Mutations in a minibinder against an HTH cro/C1-type domain-containing protein

The target was an HTH cro/C1-type domain-containing protein from Verrucomicrobiota.

Target sequence: MNPEAFKTFIIKKKGFIPEPQTLGEHLRNRRLVLGLRQEDVAEQFGTLREVYERWERDEREPVVSEWPGILSFLGYYPAPEKSVADLVLKARRCQGADQKRLANSIGVIHQQLRRWEHGSEIPDQNAMHCLVRMARLPGACP

Starting binder sequence: MTEEELIEGLRENLHELQQYLRDLEERGADPEEIAEAKKRIKNFTRSFPIYMKVLREVLAEEAQ

In silico complex, binder last:
């Protein structure tokens, strides 16, 4: 398909948002591109259609354990990557892990990872290496 | 995301942090707020070369 014709077709779909700003908008666009119904996507995630619908409407944020499936569905990371703090959050989302679990995986205490994610402390080179590897899509963990 | 896109995003964030500090100083904000903003800039600046070095290493490992 001609790339320009494909973009024109997708833009005309009801509910498509050309420059998505929220996770819900990213999810809706991806679903429409794939020609799927909300129940089809919910089935892939192993969740109820009503739960998935609320994600699309930005009425509820997914918990961190739901993020690996979301990232696999999207095929890209739908949030900022402008800092080490952003990297830490992306690593947690790619791994489906809260701060405590990710900290244990790296071999640091929870408070240290929390400070990295808030930007009040920086990881050393070894920790940074772990974080970059863990932030690969989808499920990029050694 | 390409290395160039990451560098652009990191530089944009640095400019935002610097502007935030400048705004705090111009309005005479609490010294503790100013110190925290300076600390964030210091931490960001120190982390940038580490992040870029590590990213290049991981990308090189993946290409093998």
């Amino acid at each position: 398909m001609n790339p320009e014709a494909f973009k024109t077709f997708i833009i005309k779909k009801k509910g498509f948002i050309p420059e998505p700003q929220t996770l819900g908008e990213h999810l809706r666009n991806r679903r429409l591109v794939l020609g799927l119904r909300q129940e089809d996507v919910a089935e892939q995630f192993g969740t109820l259609r009503e739960v998935y619908e609320r994600w699309e409407r930005d009425e509820r944020e997914p918990v961190v354990s739901e993020w690996p499936g979301i990232l696999s569905f999207l095929g890209y990371y739908p949030a900022p990557e402008k800092s080490v703090a952003d990297l830490v959050l992306k690593a947690r989302r790619c791994q489906g892990a809260d701060q405590k679990r990710l900290a244990n995986s790296i071999g640091v205490i929870h408070q240290q990872l929390r400070r990295w994610e808030h930007g009040s402390e920086i990881p050393d080179q070894n920790a940074m290496h772990c974080l970059v590897r863990m932030a690969r899509l989808p499920g990029a963990c050694p | 995301m390409t290395e160039e896109e990451l560098i652009e995003g990191l530089r944009e964030n640095l400019h935002e942090l610097q502007q935030y500090l400048r705004d705090l100083e111009e309005r005479g904000a609490d010294p503790e707020e100013i110190a925290e903003a300076k600390k964030r800039i210091k931490n960001f600046t120190r982390s940038f070369p580490i992040y870029m070095k590590v990213l290049r290493e991981v990308l090189a490992e993946e290409a093998q």

All structures and binding effects described here were predicted by computation, and none is an experimental finding.

Step 1 mutated binder I to Q at position 50 and V to M at position 54. Predicted affinity fell sharply relative to the starting design, the initial reference. In the binder's second helix, I50 had rested against target Q125 and M128, and V54 against M128, H129 and V132. The variant could not be placed reliably. Added polarity or length may have disrupted this largely nonpolar packing.

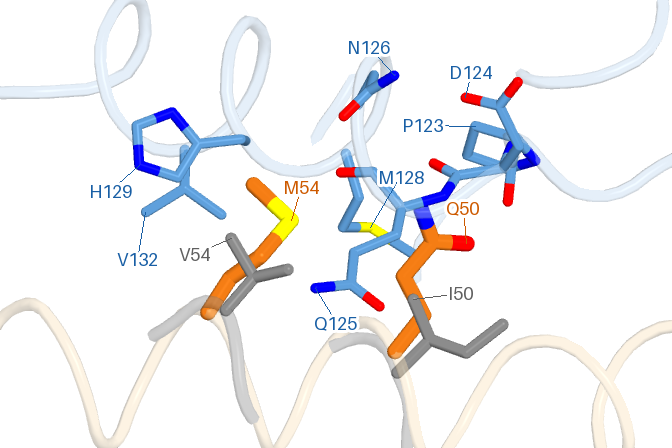
I50Q and V54M overlaid on the reference pose near target Q125, M128, H129 and V132, with old side chains gray, new ones orange and target residues blue. Only one of the repeated predictions is pictured each time, with dashes for its possible hydrogen bonds; the text goes by what most predictions agree on, which may be fewer bonds.

In step 2, L to Y at position 10 and V to I at position 58 made for a much worse predicted binder. In the first helix, Y10 only grazed target K82, which L10 had lain against. In the second, I58 kept target V132 and R133 and added H129, while binder S47 reached target V84. These gains brought no net benefit, and neither enlargement could be blamed individually.

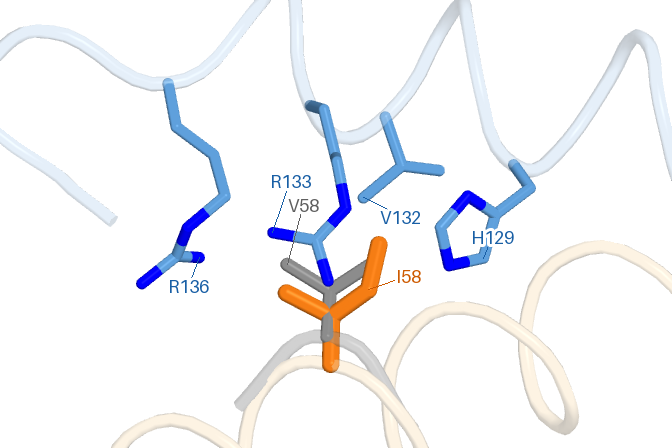
V58I with target H129, V132, R133 and R136.

In step 3, the binder bearing E to D at position 62 was predicted to perform much like the reference, which was retained. Near the end of the second helix, E62 had lain against target R136 and formed a salt bridge with it. The shorter D62 paired with target R133 instead, suggesting that either arginine could serve an acid here.

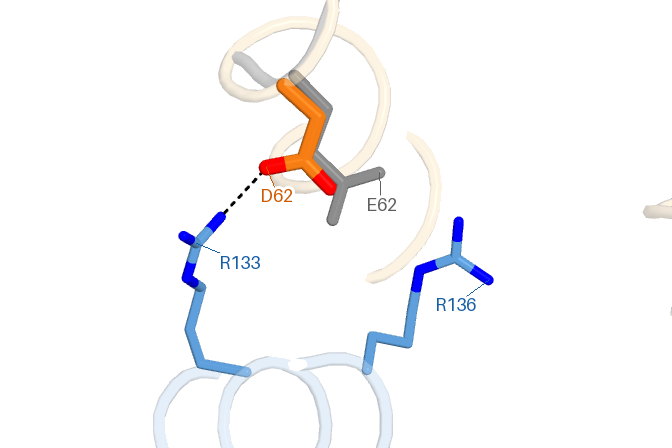
E62D with target R133 and R136.

In step 4, the variant with L to H at position 6 was modelled as a far weaker binder. Both side chains made only marginal contact with target E81, and binder K39 gained contact with target S120. The contacts did not explain the loss. Leucine may have supported the binder's own fold.

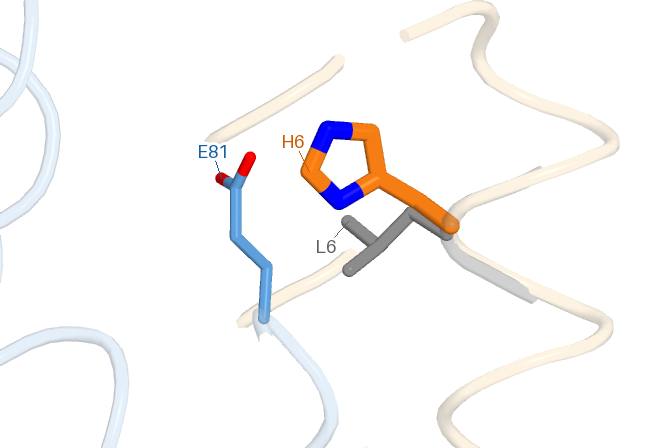
L6H with target E81.

Upon mutation of G to L at position 9 and E to R at position 12 in step 5, the complex was predicted to form far less readily. G9 had only brushed target K82, whereas E12 had formed a salt bridge with it. No dependable arrangement emerged for the variant. Placing arginine beside that lysine plausibly turned attraction into repulsion, although the added bulk of L9 may also have mattered.

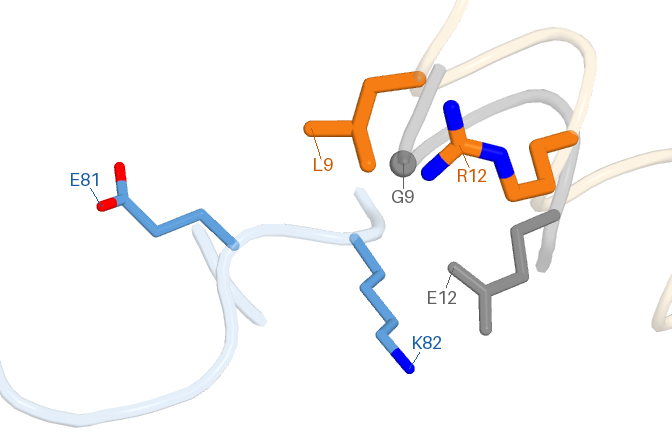
G9L and E12R with target E81 and K82.

Step 6 evaluated G to N at position 9 and E to Q at position 57, which together helped predicted binding and became the reference. The amide of N9 offered what glycine could not, a side chain that hydrogen-bonded to the backbone of target E81 and lay against K82. Q57, like E57, only skimmed target Q125 and H129. Binder E16 gained a salt bridge with K82, while binder L10 and N43 lost packing with K82 and target I122, respectively. Better engagement of the E81 loop was a likely, though not isolated, cause.

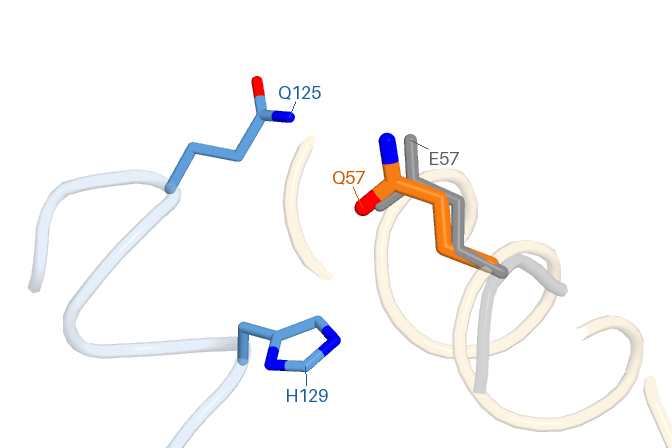
E57Q with target Q125 and H129.

In step 7, predicted affinity after I to S at position 50 and V to I at position 54 was greatly reduced. The model could not settle on a binding mode. Serine would have removed most of the nonpolar surface facing target Q125 and M128, while isoleucine may have crowded target M128, H129 and V132.

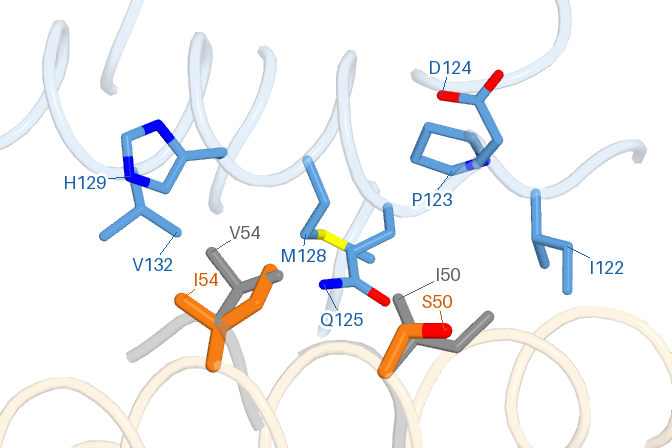
I50S and V54I overlaid on the reference pose near target I122, Q125, M128, H129 and V132.

In step 8, N to D at position 9 and I to L at position 50 yielded a much poorer binder in the prediction, with no reliable placement on the target. Aspartate lacks the amide donor with which N9 presumably bound the backbone of target E81, and it would bring a negative charge near that glutamate. Leucine preserved hydrophobicity opposite target Q125 and M128 but moved the side-chain branch outward. Either change could have been responsible.

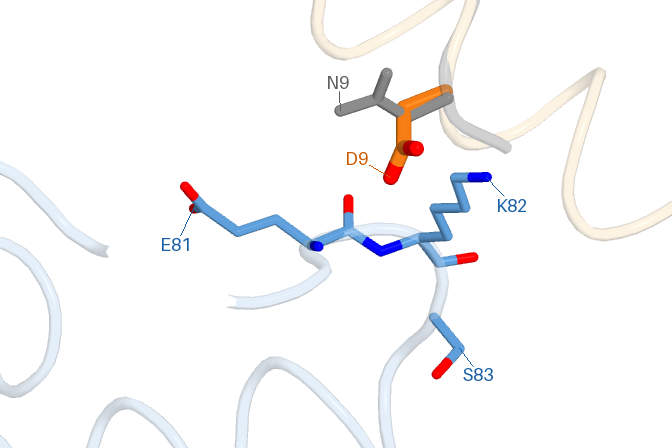
N9D overlaid on the reference pose near target E81, K82 and S83.

In step 9, the binder bearing V to A at position 54 outperformed the reference in the model and replaced it. Despite its size, A54 still met target M128, H129 and V132. Binder I50 gained a backbone hydrogen bond to target Q125, while binder V58 lost contact with H129. The smaller side chain probably let the helix seat more snugly, consistent with the poor results of the pairs containing M54 or I54.

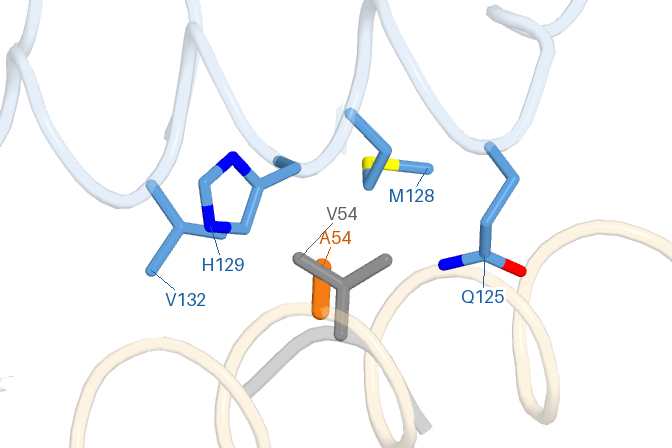
V54A with target Q125, M128, H129 and V132.

The step 10 variant, with F to L at position 44 and Y to P at position 51, appeared far weaker when modelled. F44 had contacted target S83, and Y51 had covered the hydrophobic target residues L87, M128 and V132. The variant's position was uncertain. Proline would both remove that ring and interrupt the helix's hydrogen bonding, making it the likelier cause.

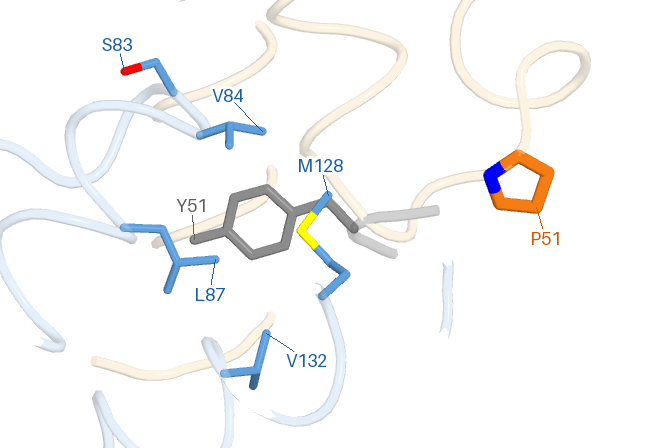
Y51P overlaid on the reference pose near target S83, V84, L87, M128 and V132.

With F to H at position 44 and I to V at position 50 in step 11, the modelled complex formed more readily, and both mutations were carried forward. H44 kept a ring against target S83, in a more polar form that may suit a serine. V50, shorter but still β-branched, retained packing with target Q125 and M128 and the backbone hydrogen bond to Q125. Binder E12 added packing with target K82, and binder S47 left target I122. These modest shifts did not reveal which mutation helped.

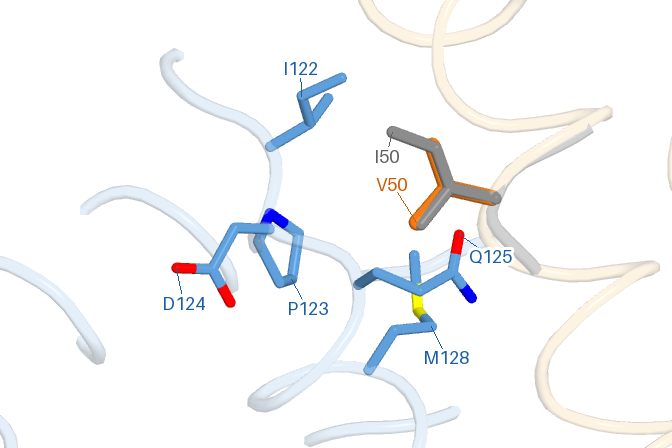
I50V with target I122, P123, D124, Q125 and M128.

Step 12 tested E to D at position 12 and V to T at position 50, which neither clearly helped nor hurt predicted binding and were not adopted. The shorter D12 lost its salt bridge and packing with target K82. T50, similar in shape to valine, preserved the interactions with target Q125 and M128, and binder Y51 added target V84. Unless the effects cancelled, shape mattered more than strict hydrophobicity at position 50.

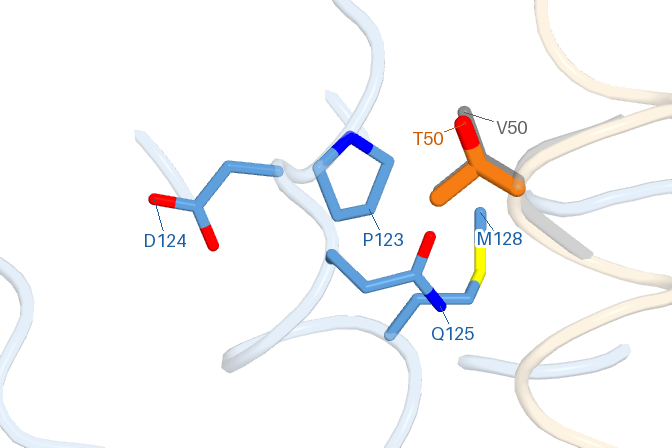
V50T with target P123, D124, Q125 and M128.

In step 13, computed affinity dropped steeply after E to D at position 16 and Y to Q at position 51. No convincing complex was obtained. D16 may have been too short to keep the salt bridge with target K82, and Q51 offered a flexible polar group where a broad ring had covered target L87, M128 and V132.

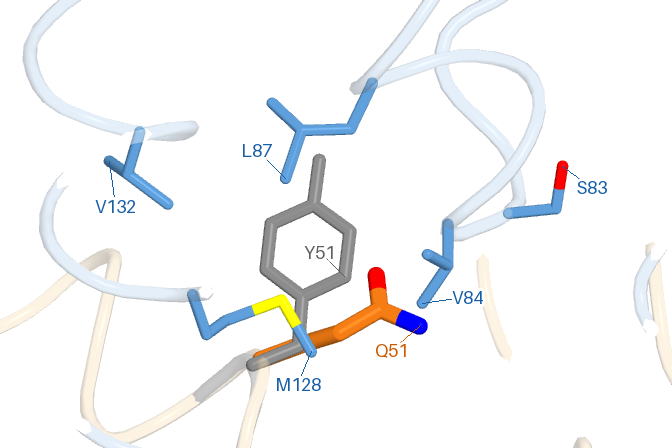
Y51Q overlaid on the reference pose near target S83, V84, L87, M128 and V132.

In step 14, K to F at position 53 made for an essentially unchanged predicted binder, and the reference stood. Both side chains lay against target Q125, although binder A54 lost contact with target H129. The lysine's charge therefore seemed dispensable, and the ring found no additional partner.

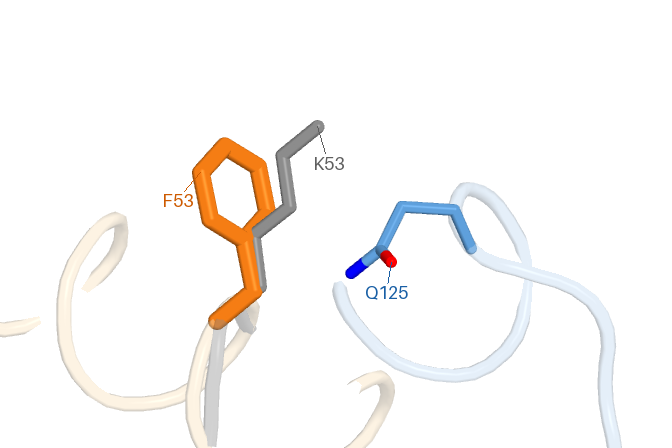
K53F with target Q125.

In step 15, the binder bearing V to N at position 50 and A to P at position 54 was predicted to fall far short of the reference. It lacked a trustworthy bound structure. Asparagine gave up the β-branched shape facing target Q125 and M128, and proline, although small, probably distorted the helix where alanine had met target M128, H129 and V132.

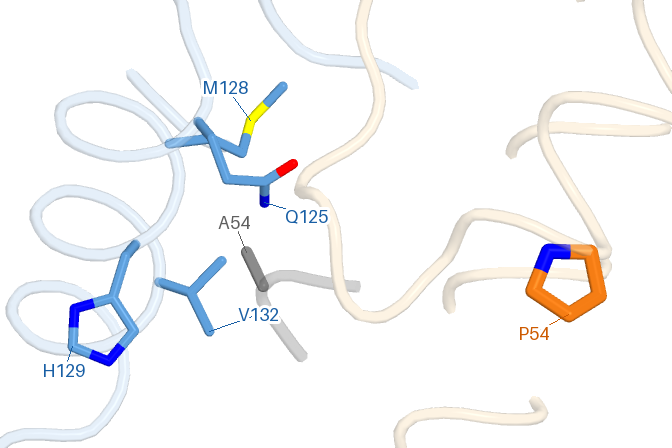
A54P overlaid on the reference pose near target Q125, M128, H129 and V132.

The step 16 variant, with L to R at position 6 and Q to N at position 57, was modelled as a weaker binder. R6 turned a glancing contact with target E81 into a salt bridge but approached the like-charged target K90. N57 largely withdrew from target H129, against which Q57 had by then settled. Binder V58 gained contact with H129, and binder E61 a salt bridge with target R133. However, binder N9 and R40 lost their hydrogen bonds to the backbone of target E81 and H118, and binder E12 lost packing with target K82. These losses apparently outweighed the new charge pairs.

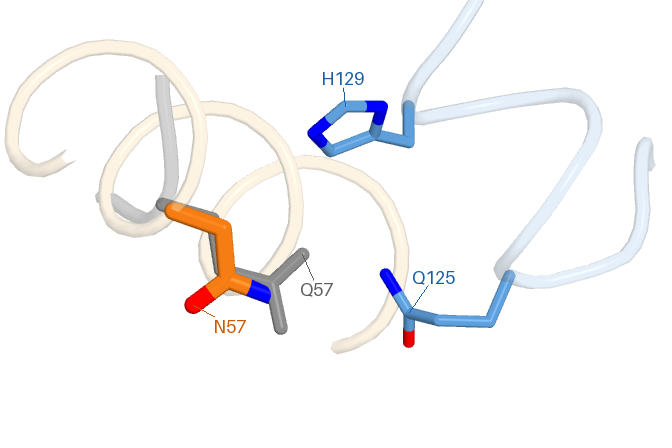
Q57N with target Q125 and H129.

Upon mutation of L to A at position 6 and Y to L at position 51 in step 17, the complex was expected to form less readily. A6 made no consistent contact with the target. L51 kept target M128 but no longer reached L87 or V132. Binder A54 also lost V132, and binder R40 lost its backbone partner at target H118. Leucine seemed too small for this patch, although A6 may have contributed.

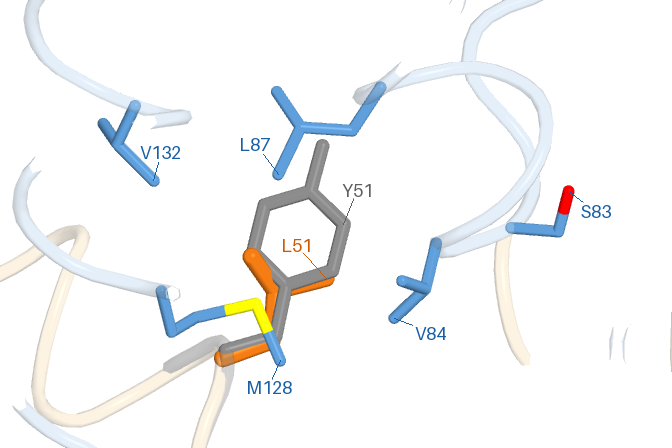
Y51L with target S83, V84, L87, M128 and V132.

Step 18 evaluated R to A at position 46, which had little effect on predicted binding and was not kept. R46 had lain against target I122, which A46 scarcely reached, while binder R40 gained a hydrogen bond to target H118. The packing at position 46 was apparently minor or compensated.

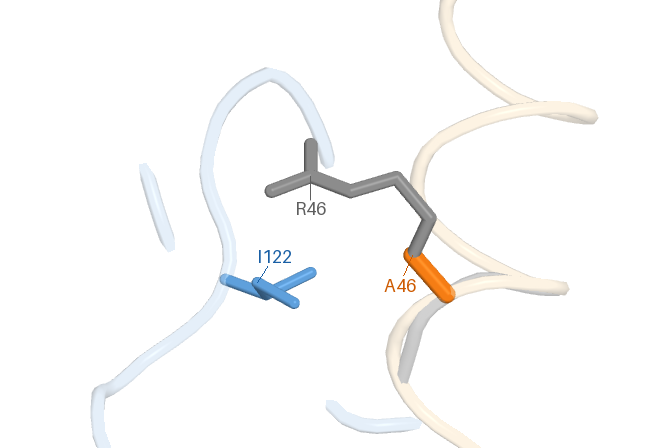
R46A with target I122.

The best design overall came from step 11 and carried G9N, F44H, I50V, V54A and E57Q. It had a confidently modelled interface and was predicted to bind far better than the starting design.

Final binder sequence: MTEEELIENLRENLHELQQYLRDLEERGADPEEIAEAKKRIKNHTRSFPVYMKALRQVLAEEAQ

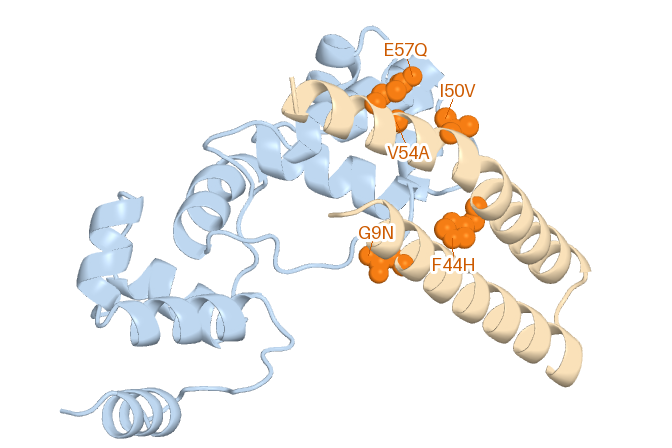
The final complex, with the target pale blue, the binder pale orange and side chains that differ from the start as orange spheres.

The predictions favored a closely fitted helix over target L87, Q125, M128, H129 and V132. This called for a broad tyrosine ring at binder position 51, a small alanine at 54 and a compact β-branched residue at 50, either valine or threonine. Only the alanine's benefit was shown by a single mutation. Around this core, the favored design placed binder N9 at the backbone of target E81, glutamates 12 and 16 at target K82, R40 and N43 along the backbone of target H118 to S120, H44 at target S83, and Q57 at target H129. An acid at binder position 62 could pair with either target arginine, R133 or R136, and positions 46 and 53 tolerated the substitutions tried.

The predictions disfavored replacing binder L6, despite its minimal target contact. On the less direct evidence of paired mutations, they also argued against bulk at 54, smaller residues at 51, side chains without a β-branch at 50, positive charge facing target K82, and proline within the binding helix.